Biochemist: The target is a DUF2007 domain-containing protein from Clostridia incertae sedis, possibly just one domain of it: MLYCPRCSLLAEGTCPQCGGKVREPRENDPVLFARTDALHAAMLEPLLEEEQIPSSRGATVGAAFAMDGGMPMEEIRLYVPYGAYARALELLETIEGAPADEP

The starting binder is a nanobody, numbered sequentially rather than by an antibody scheme: QVQLVESGGGSVQAGGSLRLSCAASGNTDDVVGMGWFRQGPGKEREGVASIGLRPGLPYYTDSVKGRFTISQDNAKNTIYLQMNSLKPEDTAMYFCAGQDYDGEFSMSPPNYSYWGRGTQVTVSS

The two are predicted to dock like this:
Amino acid sequence: MLYCPRCSLLAEGTCPQCGGKVREPRENDPVLFARTDALHAAMLEPLLEEEQIPSSRGATVGAAFAMDGGMPMEEIRLYVPYGAYARALELLETIEGAPADEP
Amino acid sequence: QVQLVESGGGSVQAGGSLRLSCAASGNTDDVVGMGWFRQGPGKEREGVASIGLRPGLPYYTDSVKGRFTISQDNAKNTIYLQMNSLKPEDTAMYFCAGQDYDGEFSMSPPNYSYWGRGTQVTVSS
Repeated sequence: MLYCPRCSLLAEGTCPQCGGKVREPRENDPVLFARTDALHAAMLEPLLEEEQIPSSRGATVGAAFAMDGGMPMEEIRLYVPYGAYARALELLETIEGAPADEP
Repeated sequence: QVQLVESGGGSVQAGGSLRLSCAASGNTDDVVGMGWFRQGPGKEREGVASIGLRPGLPYYTDSVKGRFTISQDNAKNTIYLQMNSLKPEDTAMYFCAGQDYDGEFSMSPPNYSYWGRGTQVTVSS
């Protein structure tokens, strides 16, 4: 498993998002572990904090709203240090019931 | 080659605000993160704030949390440091720095490959 430091993504070859160079992941590398909604993020962040796992949301400048029915639909991207990645996925599974497949 | 140019330094009264800018030029595709460091008189250079450029993940040292905000403008290859509620202890030369692909994300100076010349910030009581 490799890491794209430009996009903060785990990858097996080149970055799936930018096609750029990848390297071995390191303990403190921020890694995207969840693309979720506001409800699940609000449930996850306290769980991560309780285990002293720092987390961050990706910056969303000028968030675009899907205006169908007048309800905003915003994707929340959550990041943790690579050293906590496996544990963060376990917590995500607990609240969603169906984890994303990750080799 | 990457060049980093800081601007926005100056003198201000305690409690005031300043906004620093750092523009990156050259082979910026190799830059994955940027940060602000400072060095006060007789002190070691210390990390202030850093940001992973995509997706813009900010990090702050404890002494500036809540007062300083790092941000970026990807279209201009520029980062900013908004400094509010300034204290005399914030007086220092402020440096912009950039990380390449091999650097570990941290606020430790050895993890940064590119450095600006610095801009002076002076906070008078």

Where does it sit?

Structural biologist: On strands carrying target Tyr3, Pro30 and Tyr79, and loops rich in basic residues, including Arg6, Lys21, Arg23 and Arg26. The binder's CDR1 meets Pro5 and Arg6, CDR2 reaches Cys7, Ala59 and Tyr79, and CDR3 runs along Arg23 and Arg26. Every structure and outcome here is computed, not measured. Each candidate carries swaps in the binder and is compared with the template, the best design so far.

Biochemist: What does Glu104→Gly in CDR3 do?

Structural biologist: Predicted binding is reduced. Glu104 lies against target Arg26, and with glycine no reliable complex emerges. Removing the side chain and loosening the backbone could both contribute. The template stays.

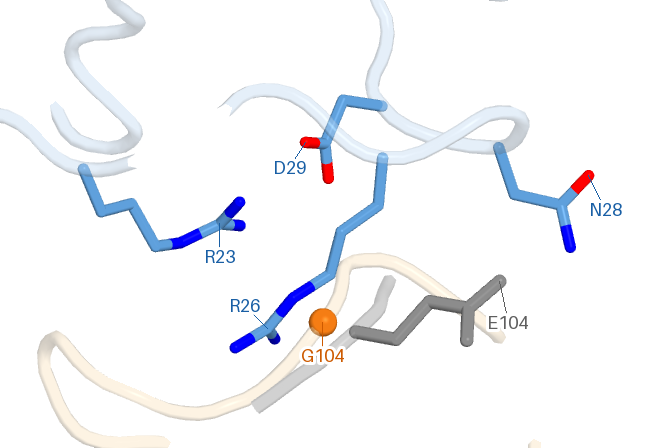
Glu104→Gly near target Arg23, Arg26, Asn28 and Asp29, with the old side chain gray, the new one orange and target residues blue. Throughout, dashed lines are the polar contacts of just the one model drawn; the text follows the consensus of the predictions, so the two can differ.

Biochemist: And Asp30→Arg in CDR1?

Structural biologist: It is expected to hurt. Asp30 only grazes target Arg6 and Lys21, yet the arginine version cannot be placed with confidence. A positive charge beside those two is plausibly repelled, and the swap is dropped.

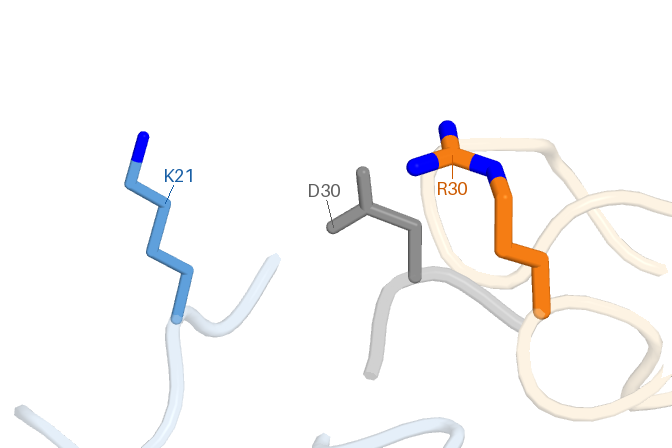
Asp30→Arg beside target Lys21.

Biochemist: What about Gly52→Arg with Leu57→Ile, both in CDR2?

Structural biologist: The calculation favors the pair. Gly52 has no lasting contact, whereas arginine hydrogen-bonds to target Tyr3 and the Pro5 backbone, rests on Pro30 and forms a salt bridge with target Asp29, though it also approaches the like-charged Arg23. Ile57 keeps leucine's contacts with target Pro30 and Tyr79 and adds Ser56, while binder Phe105 leaves Tyr3 and Pro5. Arginine's reach looks the likelier cause, but the swaps come together. Both enter the template.

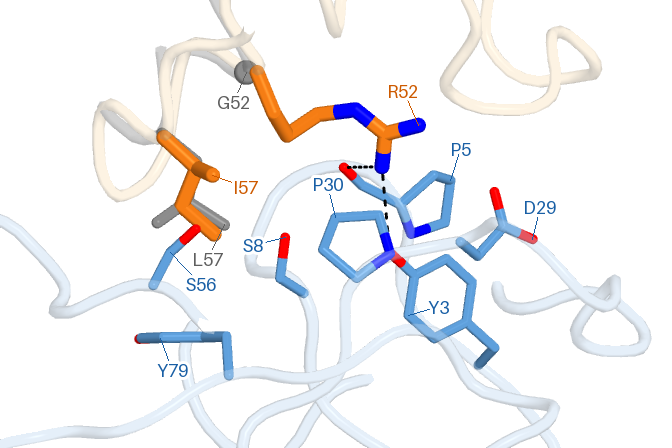
Gly52→Arg and Leu57→Ile among target Tyr3, Pro5, Asp29, Pro30, Ser56 and Tyr79.

Biochemist: How does Gly103→Leu in CDR3 fare?

Structural biologist: Predicted affinity is much higher, and the leucine is kept. Either residue makes the same backbone hydrogen bond to target Arg23, so the local contacts don't explain it. Leucine may restrict the loop to a useful shape. Elsewhere, binder Asp30 gains salt bridges with target Arg6 and Lys21, and binder Arg54 loses both a like-charge encounter with Arg6 and a bond to Ser8.

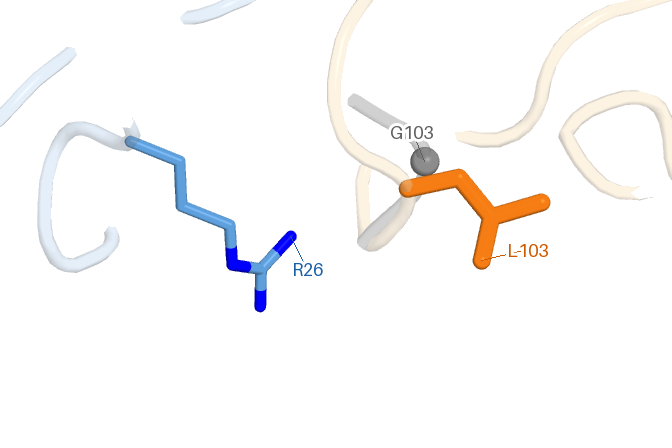
Gly103→Leu near target Arg26.

Biochemist: Suppose CDR3 takes Tyr101→Trp and Phe105→Ile.

Structural biologist: That is expected to be a far weaker binder. Tryptophan retains tyrosine's contacts with target Pro5, Lys21 and Arg23, but loses Val22, including a hydrogen bond to its backbone. Phe105 covers target Pro30 and bonds through its backbone to target Asp29, while isoleucine merely brushes Asn28. Either loss could matter, and neither swap is kept.

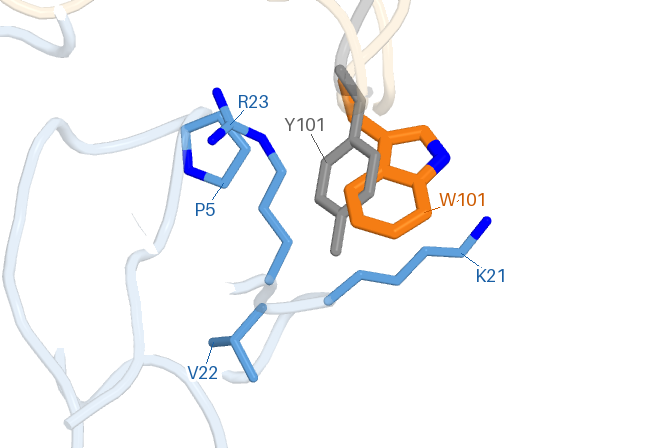
Tyr101→Trp beside target Pro5, Lys21, Val22 and Arg23.

Biochemist: What does Glu104→Gly do on the current template?

Structural biologist: The calculation strongly disfavors it. Glu104 now lies along target Arg26 and Asn28, hydrogen-bonding to both the side chain and backbone of Asn28. Glycine offers only glancing contact nearby. With no other swap present, this suggests that glutamate anchors the loop, and it stays.

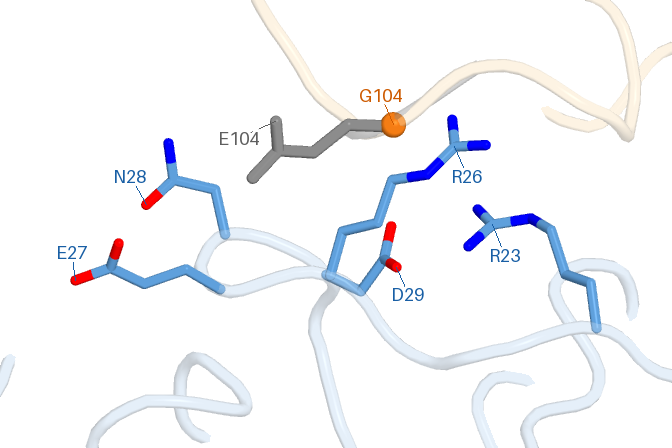
Glu104→Gly against target Arg23, Arg26, Glu27, Asn28 and Asp29.

Biochemist: And Arg54→Val in CDR2 with Glu104→Asp?

Structural biologist: Predicted binding is greatly reduced, so the template stands. Valine sits on target Arg6 and Cys7 as arginine does, adding a backbone bond to Ser8. Aspartate forms a salt bridge with target Arg26 but loses the Asn28 bonds, perhaps because it is a carbon shorter. Binder Pro55 and Ile57 also let go of target Ala59 and Tyr79, respectively. The blame can't be divided between the swaps.

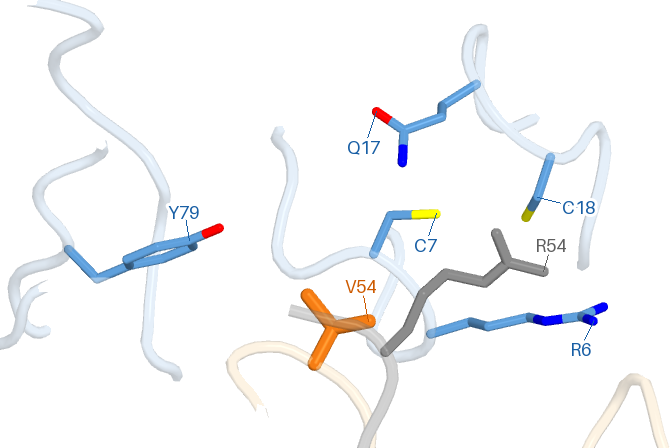
Arg54→Val near target Arg6, Cys7, Gln17, Cys18 and Tyr79.

Biochemist: What comes of Tyr101→Glu, Ser106→Gly, Ser108→Gly and Pro110→Lys, all in CDR3?

Structural biologist: Together they are expected to help, and all are carried forward. Glu101 gives up some of tyrosine's packing but keeps target Pro5 and the backbone bond to Arg23, and adds a salt bridge with Arg6. An acid plausibly suits this basic patch. The other positions stay clear of the target before and after, though they could alter the loop's shape, so glutamate can't take sole credit. Meanwhile, binder Asp30 and Arg52 lose their salt bridges to target Lys21 and Asp29, respectively.

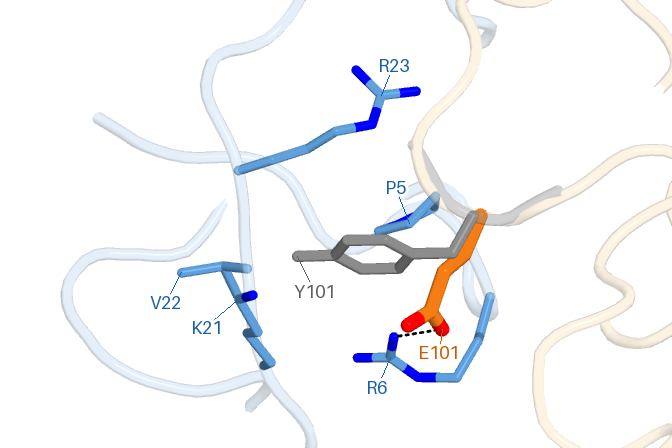
Tyr101→Glu among target Pro5, Arg6, Lys21, Val22 and Arg23.

Biochemist: Consider Val32→Met, Arg52→Glu, Asp102→Trp and Phe105→Tyr, spread over the three CDRs.

Structural biologist: Predicted affinity is far lower, and the set is discarded. In the template, Val32 rests on target Pro5 and Arg6, Arg52 bonds to Tyr3, Asp102 skims Arg23 and Arg26, and Phe105 covers Asn28 and Pro30. The candidate has no trustworthy binding geometry to compare. Added bulk or the charge reversal at 52 could be responsible.

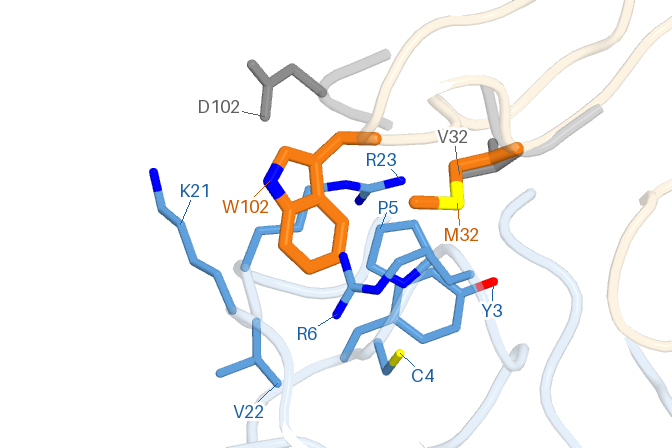
Asp102→Trp and Val32→Met laid onto the template's pose, near target Tyr3, Pro5, Arg6, Lys21 and Arg23.

Biochemist: How about Ile57→Leu with Glu104→Ala?

Structural biologist: The pair is expected to hurt badly and is not kept. Ile57 touches target Tyr79 and Glu104 holds Arg26 and Asn28, but the candidate settles into no dependable pose. Alanine cannot make glutamate's side-chain hydrogen bonds, so I suspect position 104, given the glycine results.

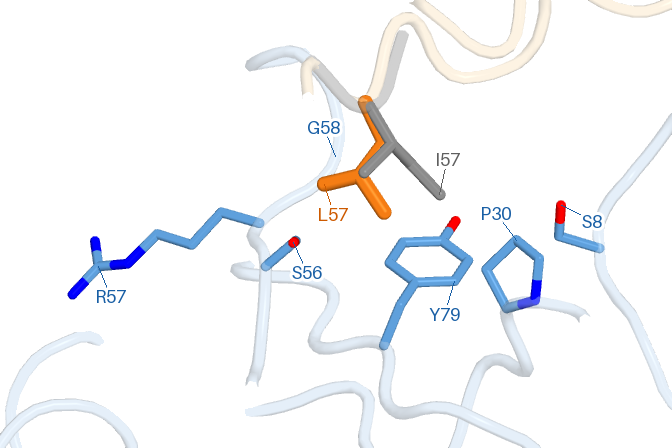
Ile57→Leu laid onto the template's pose, near target Pro30, Ser56 and Tyr79.

Biochemist: And Asp30→Asn in CDR1 with Pro58→Glu in CDR2?

Structural biologist: Predicted binding is improved, making this the template. Position 30 now has no persistent contact as either residue. Pro58 grazes target Ser56 and Arg57, and glutamate makes no stable contact, although binder Ile57 regains its packing on target Pro30. A longer-range attraction between Glu58 and target Arg57 is conceivable, but the contacts leave the gain largely unexplained.

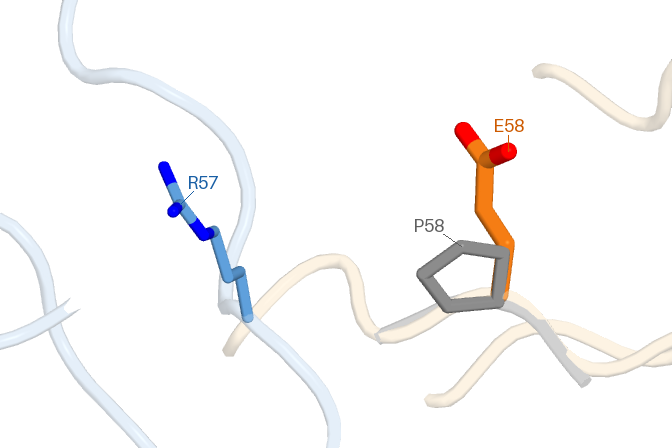
Pro58→Glu near target Arg57.

Biochemist: What happens with Arg54→Pro?

Structural biologist: It is disfavored by the calculation, and arginine remains. Arg54 lies against target Arg6 and Cys7, whereas proline only just reaches Arg6 and Ser8. Binder Ile57 also slips from target Pro30 toward Ser56. A proline next to binder Pro55 may constrain CDR2 awkwardly, besides offering less surface.

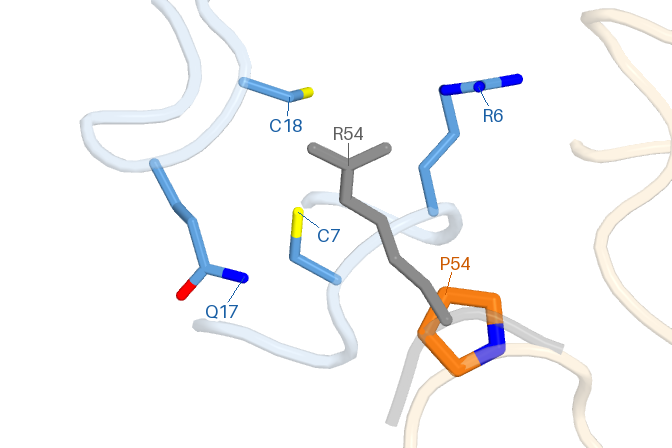
Arg54→Pro beside target Arg6, Cys7, Gln17 and Cys18.

Biochemist: What about Asn30→Tyr with Pro55→Tyr?

Structural biologist: This candidate is expected to be a weaker binder, so the template holds. Position 30 stays off the target. Tyr55 preserves the backbone bond to target Ala59, but trades proline's contact with Tyr79 for Cys7 and Arg77, and binder Ile57 loses target Pro30. The compact proline may seat CDR2 better, though neither swap is seen alone.

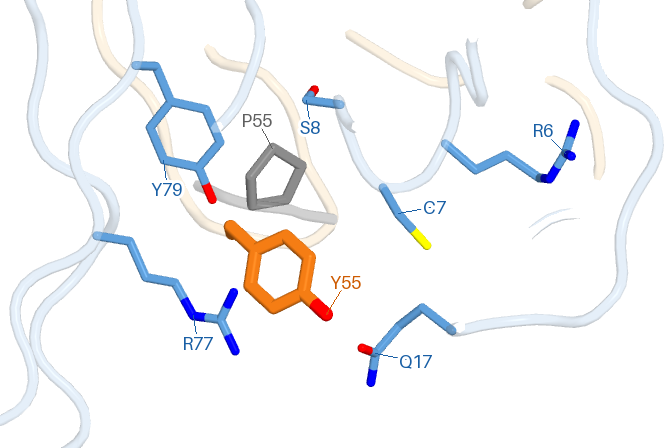
Pro55→Tyr among target Cys7, Arg77 and Tyr79.

Biochemist: How does Phe105→Val fare?

Structural biologist: Predicted affinity is much lower, and phenylalanine stays. Valine still touches target Pro30, but the backbone bond to target Asp29 disappears, as it does with isoleucine. An aromatic ring probably covers the proline and positions the backbone better than these smaller, beta-branched side chains.

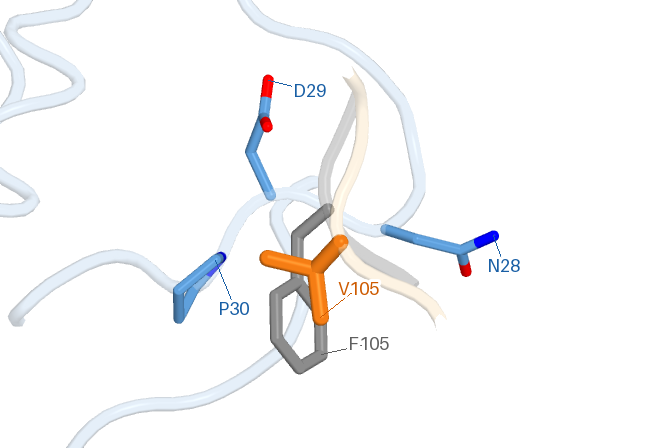
Phe105→Val beside target Asn28, Asp29 and Pro30.

Biochemist: And Gly56→Ala in CDR2 with Glu104→Arg?

Structural biologist: The calculation weighs heavily against them, and both are dropped. Gly56 skirts target Arg57, Gly58 and Ala59, and Glu104 grips Arg26 and Asn28, but the candidate's placement is too uncertain to show contacts. Arg104 would put a positive charge beside target Arg26, and alanine could also strain CDR2.

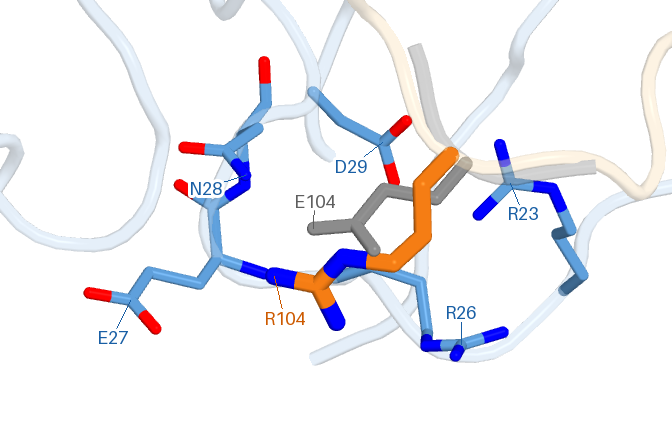
Glu104→Arg laid onto the template's pose, near target Arg23, Arg26, Glu27, Asn28 and Asp29.

Biochemist: What do Asn30→Asp and Ile57→Leu do?

Structural biologist: Predicted binding is essentially unchanged, and the template is retained. Position 30 still makes no lasting contact, and leucine sits on target Pro30 and Tyr79 just as isoleucine does. Unless their effects cancel, both swaps are neutral. That points to Arg52 and Glu58 in the earlier paired gains, and to Ala104 in the paired loss.

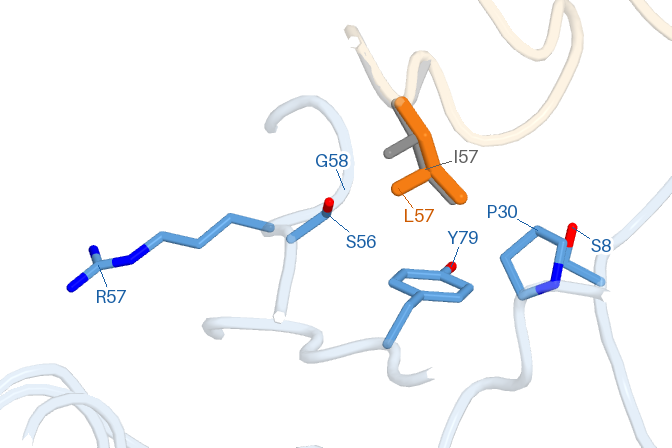
Ile57→Leu near target Pro30, Ser56 and Tyr79.

Biochemist: Which design comes out best overall?

Structural biologist: The current template, with a confidently modelled interface and predicted binding far better than the start. It carries Asp30→Asn, Gly52→Arg, Leu57→Ile, Pro58→Glu, Tyr101→Glu, Gly103→Leu, Ser106→Gly, Ser108→Gly and Pro110→Lys: QVQLVESGGGSVQAGGSLRLSCAASGNTDNVVGMGWFRQGPGKEREGVASIRLRPGIEYYTDSVKGRFTISQDNAKNTIYLQMNSLKPEDTAMYFCAGQDEDLEFGMGPKNYSYWGRGTQVTVSS

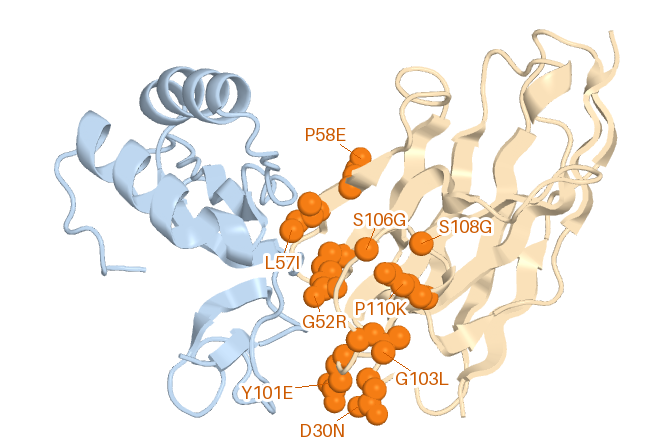
The whole final complex, with the target pale blue, the binder pale orange and side chains that differ from the start as orange spheres.

Biochemist: So what does this target want from a binder?

Structural biologist: In CDR3, the predictions favor glutamate at 104 to reach target Arg26 and Asn28, phenylalanine at 105 over Pro30, and leucine rather than glycine at 103, whose backbone bonds to Arg23. Glu101 ends up bridging target Arg6 and Lys21, though its benefit is never isolated.

In CDR2, they favor Arg52 reaching target Tyr3 and the Pro5 backbone, Arg54 against Arg6 and Cys7, Pro55 by Ala59 and Tyr79, and isoleucine or leucine at 57 across Pro30 and Tyr79. Glu58 may help indirectly. In CDR1, Val32 supplies packing on target Pro5 and Arg6.

They argue against arginine at binder position 30, proline at 54 and small branched residues at 105. Above all, they favor leaving Glu104 alone, since every candidate that replaces it is predicted to bind more weakly, even the one that keeps its charge.